# A nanobody against archaeal ribosomal protein L38e

The nanobody covered a mixed surface on the archaeal 50S ribosomal protein L38e: one face of a helix, the neighbouring strands and a loop near the C-terminus. Glutamates and lysines lay there among hydrophobic side chains and a histidine.

Target sequence: MEVEIKEVNIMPEEITDVEKFLEIAKTRASECRIKKSGEHVKIKLRTPSKLYTLKTDSAHAEEILKQIEIEHIEM

Starting nanobody: EVQLLESGGGLVQAGDSLRLSCAASGRGASNLNMGWFRQAPGKEREFVAAITRIFDSTYYADSVKGRFTISRDNAKNTVYLQMNSLKPEDTAIYYCAAIRRLAYSRLRRRDYYDYWGQGTQVTVSS

Folding the sequences together gives this model.
């Protein structure tokens, strides 16, 4: 029983629709985590059933994060 | 536990410049969103500037825009506040503040920050 491997039981899903991603953040997400690798940014929202990932660049990531009310932390 | 230590305050004349430093230490000190607040005599502590951890984006109170610059040295876990064209109205105790988790809408709120330094006095005479 491993911490990161436990996420195997969560259905991962990549989302490209920013408005849908923001709706999930507002209504279902309990955690928001960020992974920045150079200009590439992954924003991850954890819900009870799925881990949603939005892939974008630094400028767009920050614009999206400004619209998310739950706190975020760097992975 | 995170600890914040300010330095660089002093007595200067209007028009002078001064640079404040805030060194962060302790577990998790490298993952902090950091800012500066100030408190003038008889007034409440107010937002001055902030720099975010992930994007290094900077935010300023309107009263200091164009005169103050916040920056960070990640190797030293230290943020700086460069204060140029100082005015008597800038006289205050300057406090370093930090928070690990970030919501942008709360960045300017003093009650949002978890960690605080002891403050450093800046006095600007006319």
């Amino acid at each position: 029983m491993e911490v990161e491997i436990k996420e195997v039981n969560i259905m991962p899903e990549e989302i490209t629709d920013v408005e849908k991603f923001l709706e999930i953040a507002k209504t279902r997400a309990s955690e928001c985590r960020i992974k920045k690798s150079g200009e590439h940014v992954k924003i991850k929202l954890r819900t009870p059933s799925k881990l949603y990932t939005l892939k974008t660049d630094s400028a767009h990531a920050e614009e999206i994060l400004k619209q998310i009310e739950i706190e975020h932390i760097e992975m | 536990e995170v600890q914040l230590l300010e330095s660089g305050g002093g007595l200067v004349q209007a028009g002078d410049s001064l640079r404040l430093s805030c060194a962060a230490s302790g577990r998790g000190a490298s993952n902090l969103n950091m800012g500066w607040f100030r408190q003038a005599p008889g007034k409440e502590r107010e937002f001055v500037a902030a720099i975010t951890r992930i994007f290094d984006s900077t935010y300023y109170a309107d009263s200091v825009k164009g005169r103050f610059t916040i920056s960070r040295d990640n190797a030293k876990n230290t943020v700086y506040l460069q204060m140029n064209s100082l005015k008597p109205e800038d006289t205050a105790i300057y406090y370093c503040a930090a928070i690990r988790r970030l919501a942008y809408s709360r960045l300017r709120r003093r009650d949002y920050y978890d960690y605080w330094g002891q403050g450093t006095q800046v006095t600007v005479s006319s």

All structures and outcomes described here were computed, and none was measured. Residues are numbered sequentially along each chain, without an antibody numbering scheme. Each step applied one or more swaps to the reference, meaning the best design up to that point.

## Step 1: Y104R

Binder Tyr104, in CDR3, hydrogen-bonded to target Glu62 and lay against Glu62, Leu65, Lys66 and His72. Replacing it with arginine brought a large predicted loss, and the binder could no longer be placed reliably. A flexible, charged chain was probably a poor substitute for a flat ring beside target Leu65 and Lys66.

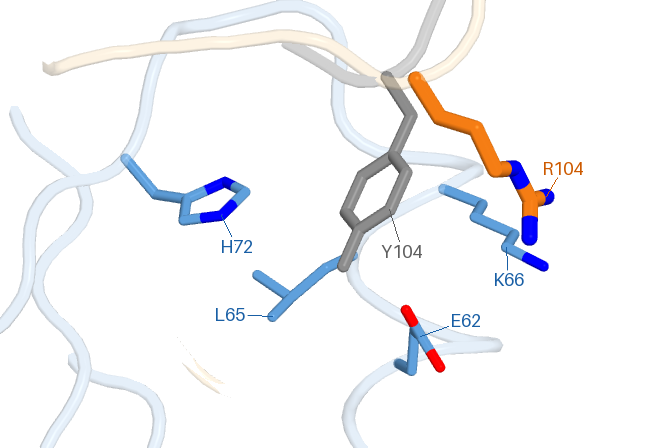
Y104R overlaid on the reference pose, with the old side chain gray, the new one orange, and target Glu62, Leu65, Lys66 and His72 blue. In every panel, a dashed line is a polar contact in that particular model; the text counts only contacts that most of the models share.

## Step 2: S105N

Asparagine replaced binder Ser105, a CDR3 residue that hydrogen-bonded to target Glu69. The variant underperformed in silico. Asn105 held no lasting contact, suggesting that its longer amide could not reproduce the geometry of the short hydroxyl.

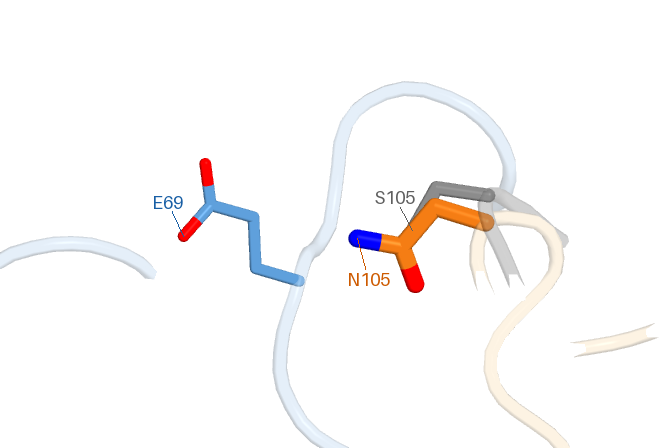
S105N beside target Glu69.

## Step 3: S57K

In CDR2, binder Ser57 hydrogen-bonded to target Glu62. The swap to lysine was predicted to impair binding. Lys57 formed a salt bridge with Glu62, but the pose shifted. Binder Thr52 and Arg53 reached target Glu74, while binder Phe55 left target Lys36 and Ser58, and binder Tyr59 lost its bond to Glu62. The new ion pair apparently did not repay the disturbance.

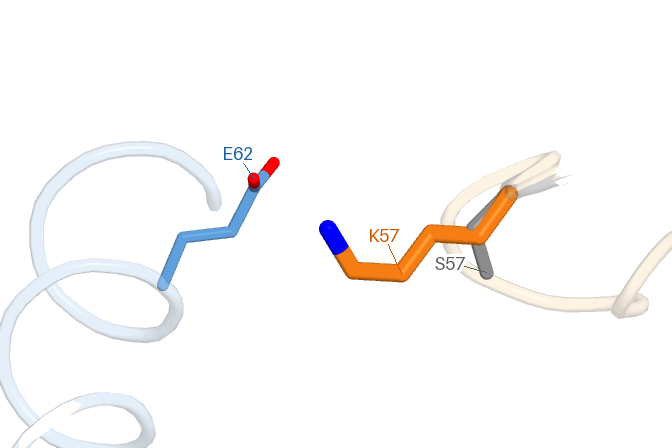
S57K and target Glu62, with the earlier binder superimposed on the new pose.

## Step 4: L102N

Binder Leu102, in CDR3, rested on target His72 and shared a main-chain hydrogen bond with it. With asparagine here, the design ranked far worse and yielded no dependable pose. Asparagine has the same backbone groups, so the likelier problem was the loss of a nonpolar side chain that supported the pairing.

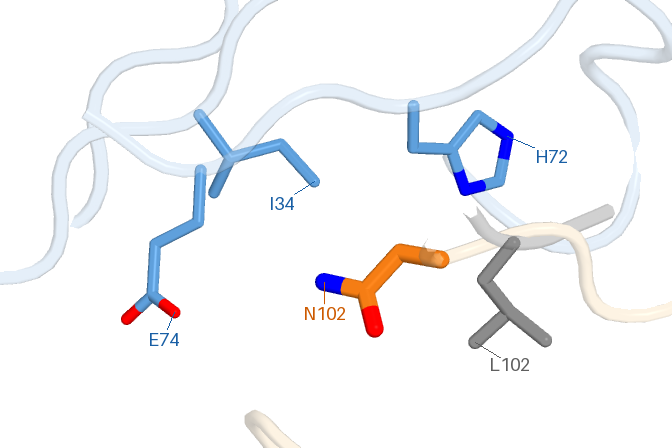
L102N among target Ile34, His72 and Glu74.

## Step 5: M34V, I99V and A103S

Binder Met34 in CDR1 and Ile99 in CDR3, neither in regular contact with the target, became valines. Binder Ala103, which touched target Glu71, became serine. Together the swaps gave a predicted loss.

The valines stayed out of contact, and Ser103 only grazed target Glu69 and Glu71. Binder Arg101 gained a salt bridge to Glu71 but left target Ile73, and binder Arg106 lost its bond to the Glu69 backbone. CDR3 may have settled less well, though no single swap could be blamed.

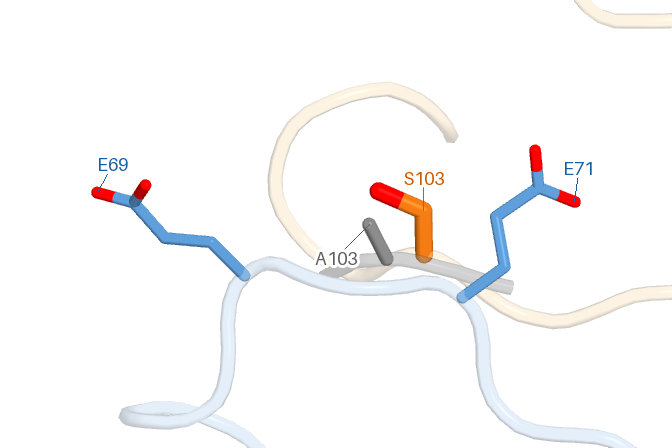
A103S near target Glu69 and Glu71.

## Step 6: I54L, L102F and R108G

Binder Ile54, in CDR2, lay against target Ile34, Lys36 and Glu74, and Leu102 paired with target His72. Binder Arg108, in CDR3, had no persistent partner on the target. Changing them to leucine, phenylalanine and glycine was predicted to be damaging.

Leu54 kept the same neighbours. Phe102 retained the packing and main-chain pairing with His72, although a second hydrogen bond to it disappeared. Binder Arg53 gained a salt bridge to target Glu74. These modest changes did not clearly explain the result.

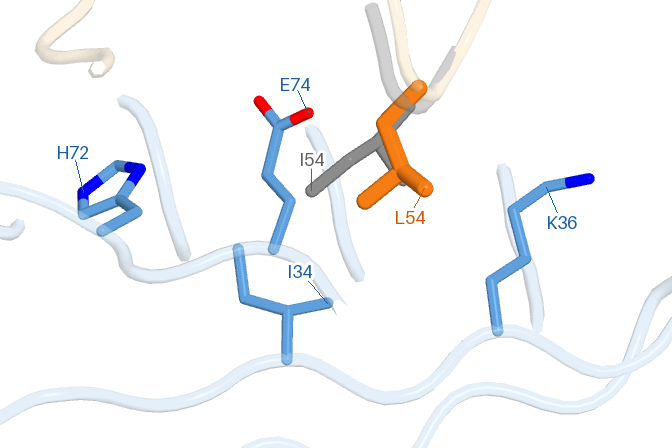
I54L with target Ile34, Lys36, His72 and Glu74.

## Step 7: S57E, R101Y and R106L

Binder Ser57 bonded to target Glu62, Arg101 lay along target Glu71 and Ile73, and Arg106 bonded to the backbone of target Glu69. Swapping them for glutamate, tyrosine and leucine was predicted to impair binding severely, and no convincing complex emerged. Adding an acid and removing two positive charges plausibly clashed with this glutamate-rich surface, but the effects were not separated.

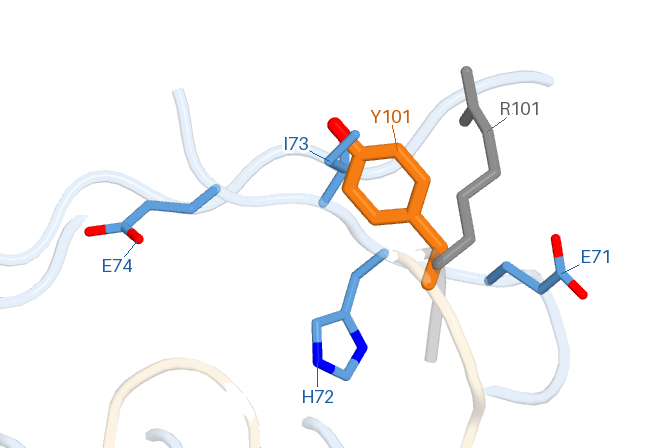
R101Y overlaid on the reference pose, beside target Glu71, His72, Ile73 and Glu74.

## Step 8: R108G

Binder Arg108, which made no stable contact with the target, was changed to glycine on its own. This variant outperformed the starting design in silico and became the reference.

Gly108 was also out of contact, but binder Arg53 again formed a salt bridge with target Glu74. The benefit was presumably indirect, perhaps through the conformation of CDR3. By comparison, the loss in step 6 appeared to come from I54L, L102F or their combination with this swap.

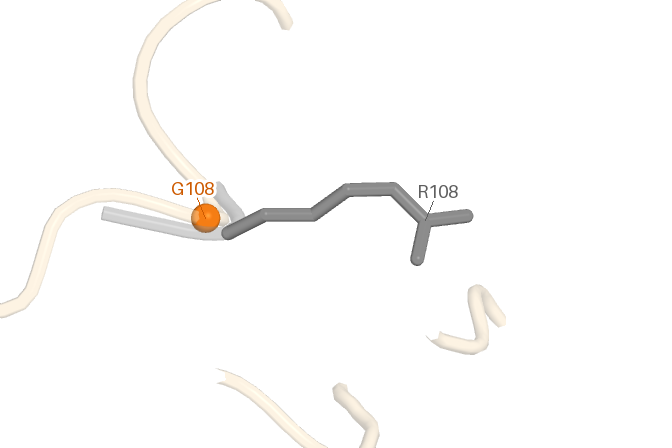
R108G, with no target residue near enough to be drawn.

## Step 9: L102I

Binder Leu102, the partner of target His72, was exchanged for its isomer isoleucine. A large predicted loss followed, with no trustworthy pose. Hydrophobicity alone was evidently insufficient. Isoleucine branches right beside the backbone and may have hindered the pairing that leucine and phenylalanine both allowed.

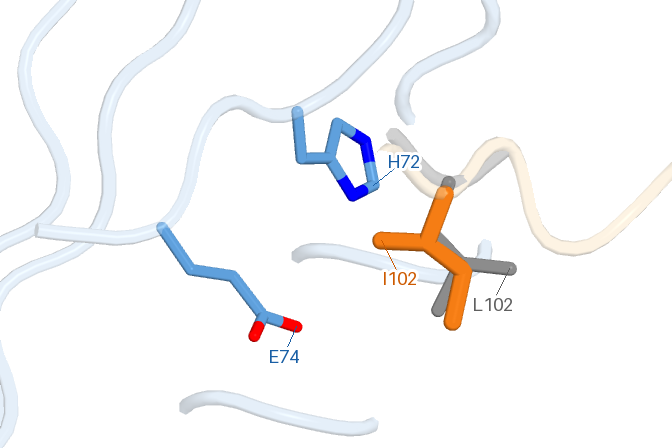
L102I near target His72 and Glu74.

## Step 10: F55W, L102N and Y104H

Binder Phe55, in CDR2, nestled among target Lys36, Val41, Ser58, Ala61, Glu62 and Leu65. It became tryptophan, while Leu102 on target His72 became asparagine and Tyr104 on the target helix became histidine. The design ranked far worse, and its placement was uncertain. L102N had already produced such a result alone, so little could be learned about the other two swaps.

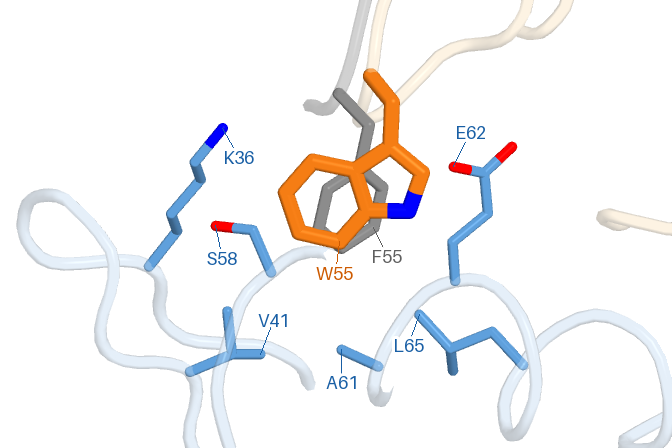
F55W among target Lys36, Val41, Ser58, Ala61, Glu62 and Leu65.

## Step 11: S30G

Glycine replaced binder Ser30, a CDR1 residue with no consistent target contact. The swap was predicted to be tolerated, ranking about level with the reference, which was retained. Gly30 likewise stayed clear of the target, so the hydroxyl probably contributed little.

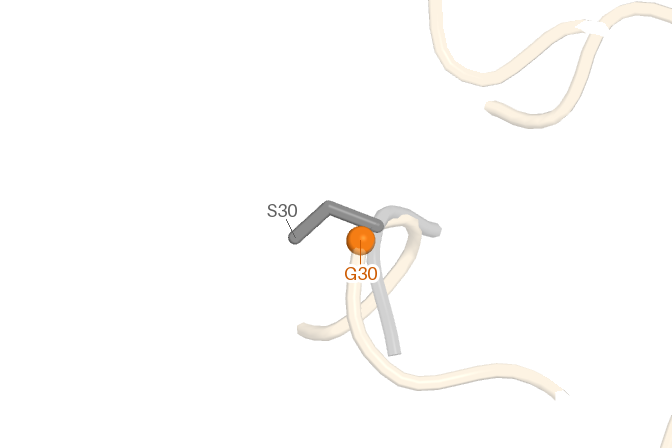
S30G, with no target residue within drawing range.

## Step 12: F55P

Proline took the place of binder Phe55, whose ring reached from the target helix to Lys36 and Val41 on the strands. The variant underperformed by a wide margin in silico and could not be positioned with confidence. Proline is smaller and restricts the backbone, and either property may have unsettled CDR2 in this sequence background.

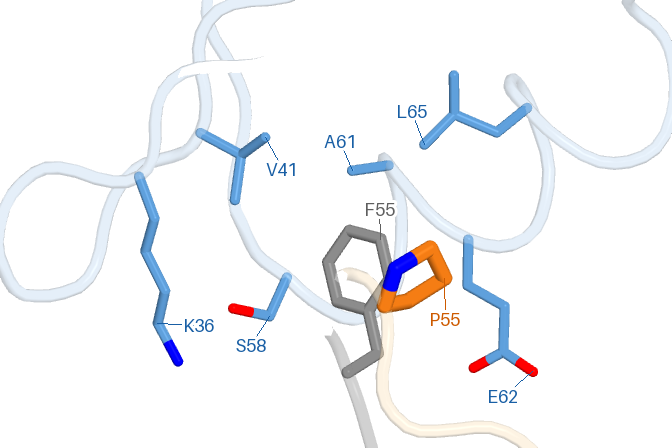
F55P facing target Lys36, Val41, Ser58, Ala61, Glu62 and Leu65.

## Step 13: S105P

Binder Ser105, hydrogen-bonded to target Glu69, was changed to proline. This was predicted to impair binding. Pro105 touched Glu69 but had no hydrogen to donate, and binder Arg106 lost a salt bridge it had made with target Glu71 in the reference. As with asparagine, the missing bond to Glu69 was a likely cause.

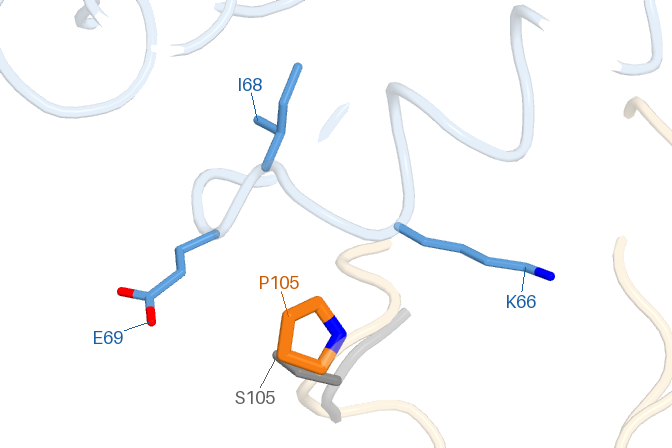
S105P near target Lys66, Ile68 and Glu69.

## Step 14: F55P, L102F and A103L

Binder Phe55, spanning the target helix and strands, became proline. Leu102 on target His72 became phenylalanine, and Ala103 on target Glu71 became leucine. The combination was predicted to be advantageous, and all three swaps entered the reference.

Pro55 sat against target Ser58, Ala61, Glu62 and Leu65, while binder Ile54 picked up target Val41. Phe102 kept the main-chain bond to His72 and also reached target Ile34. Leu103 spread across target Glu69, Ile70 and Glu71. Meanwhile, binder Tyr104 lost its hydrogen bond to Glu62, and Arg106 lost its links to Glu69 and Glu71.

Broader packing seemed to outweigh the polar losses. Since F55P alone had ranked far worse, its effect apparently depended on one or both of the CDR3 swaps.

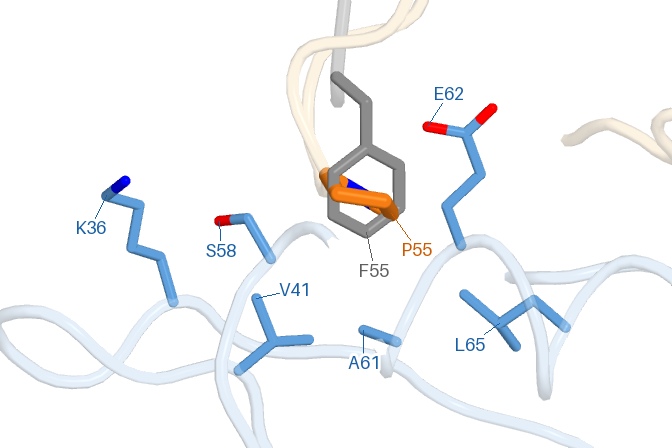
F55P with target Lys36, Val41, Ser58, Ala61, Glu62 and Leu65.

## Step 15: N31K, I54K and P55F

Lysines replaced binder Asn31, which only brushed target Glu74 from CDR1, and Ile54, which contacted target Ile34, Lys35, Lys36, Val41 and Glu74. Pro55, on the target helix, reverted to phenylalanine. The result was a large predicted loss, without a credible pose. Lys54 was a plausible cause, since it would put a positive charge among hydrophobic residues and other lysines, but it was not tested alone.

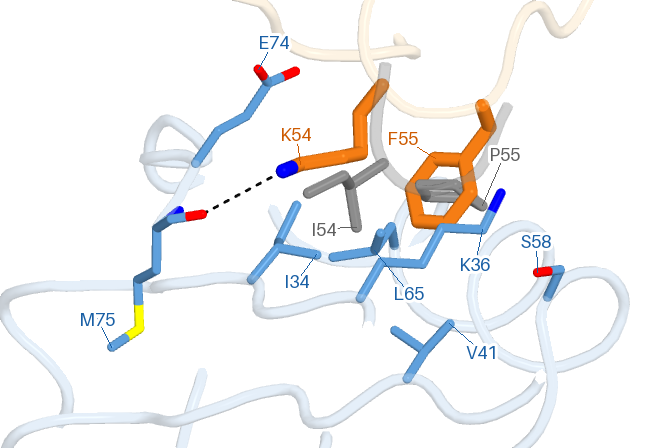
P55F and I54K with target Ile34, Lys36, Val41, Ser58, Leu65, Glu74 and Met75.

## Step 16: Y59V

Binder Tyr59, in CDR2, hydrogen-bonded to target Glu62 and leaned on Lys66. Shortening it to valine was predicted to improve binding, and the variant became the reference.

Val59 made no lasting target contact, and binder Ser57 went from hydrogen-bonding with Glu62 to simply resting against it. The contacts did not explain the gain, though they suggested that these bonds to Glu62 were dispensable in this background.

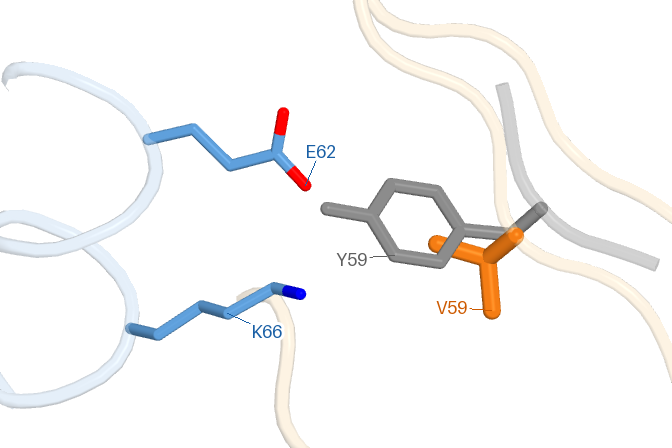
Y59V near target Glu62 and Lys66.

## Step 17: N31Y, Y104F and Y112I

Binder Asn31, at the fringe of target Glu74, became tyrosine, and Tyr104, against target Glu62, Leu65 and Lys66, became phenylalanine. Binder Tyr112 in CDR3, which touched and hydrogen-bonded to target Glu71, became isoleucine. This set ranked worse than the reference.

Tyr31 lay against Glu74, and Phe104 kept the same neighbours. Binder Ser57 regained its bond to Glu62, and binder Arg100 bonded to the Glu74 backbone. However, Ile112 lost touch with the target, and binder Arg101 lost its salt bridge to Glu71. Releasing Glu71 was the most evident cost, although the swaps were not tested separately.

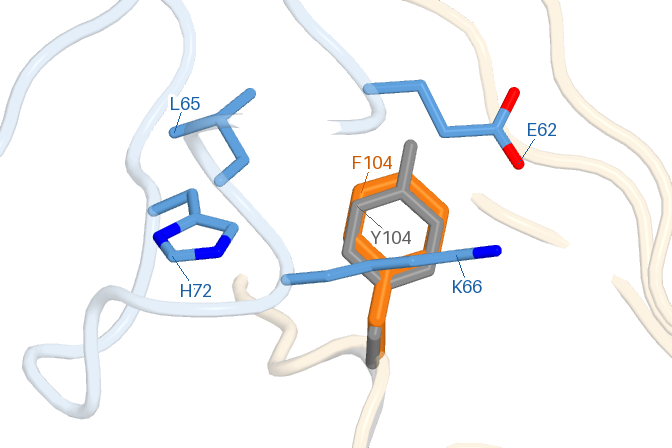
Y104F beside target Glu62, Leu65, Lys66 and His72.

## The resulting design

The best design came from step 16 and carried F55P, Y59V, L102F, A103L and R108G. It ranked far better than the start, and its interface was predicted with confidence.

Final nanobody: EVQLLESGGGLVQAGDSLRLSCAASGRGASNLNMGWFRQAPGKEREFVAAITRIPDSTVYADSVKGRFTISRDNAKNTVYLQMNSLKPEDTAIYYCAAIRRFLYSRLGRRDYYDYWGQGTQVTVSS

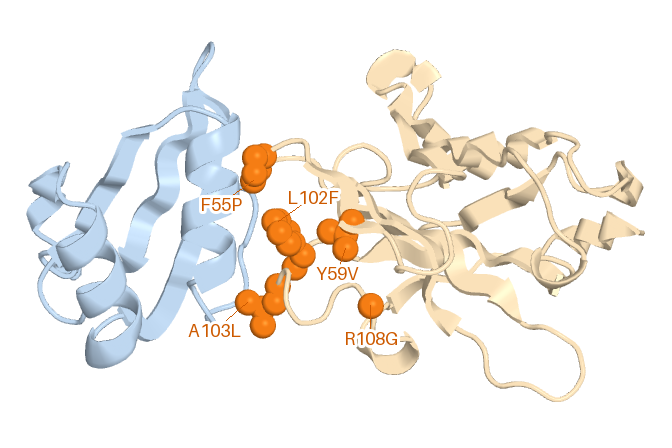
The final complex, with the target pale blue, the binder pale orange and the side chains that differ from the start as orange spheres.

## What the target asked of a binder

The predictions favored a core of nonpolar and aromatic side chains. Binder position 102 suited leucine or phenylalanine, with its backbone paired to target His72. An aromatic Tyr104 covered target Leu65 and Lys66, and Ile54 lay on the strands at target Ile34 and Val41. Pro55 on the helix and Leu103 along the target loop were favored as a set with Phe102.

Around this core, the preferred designs met target glutamates with hydroxyls and arginines: binder Ser105 at Glu69, Arg101 and Tyr112 at Glu71, and Arg53 at Glu74. Valine at binder position 59 and glycine at 108 brought predicted gains without touching the target.

The predictions argued against binder swaps to arginine at 104, asparagine or isoleucine at 102, asparagine or proline at 105, lysine at 57, and proline at 55 on its own. Grouped swaps also cautioned, less firmly, against lysine at 54 and against adding acid or removing arginines opposite the glutamates. Overall, they favored preserving the packed core and its backbone pairing over adding polar bonds to target Glu62.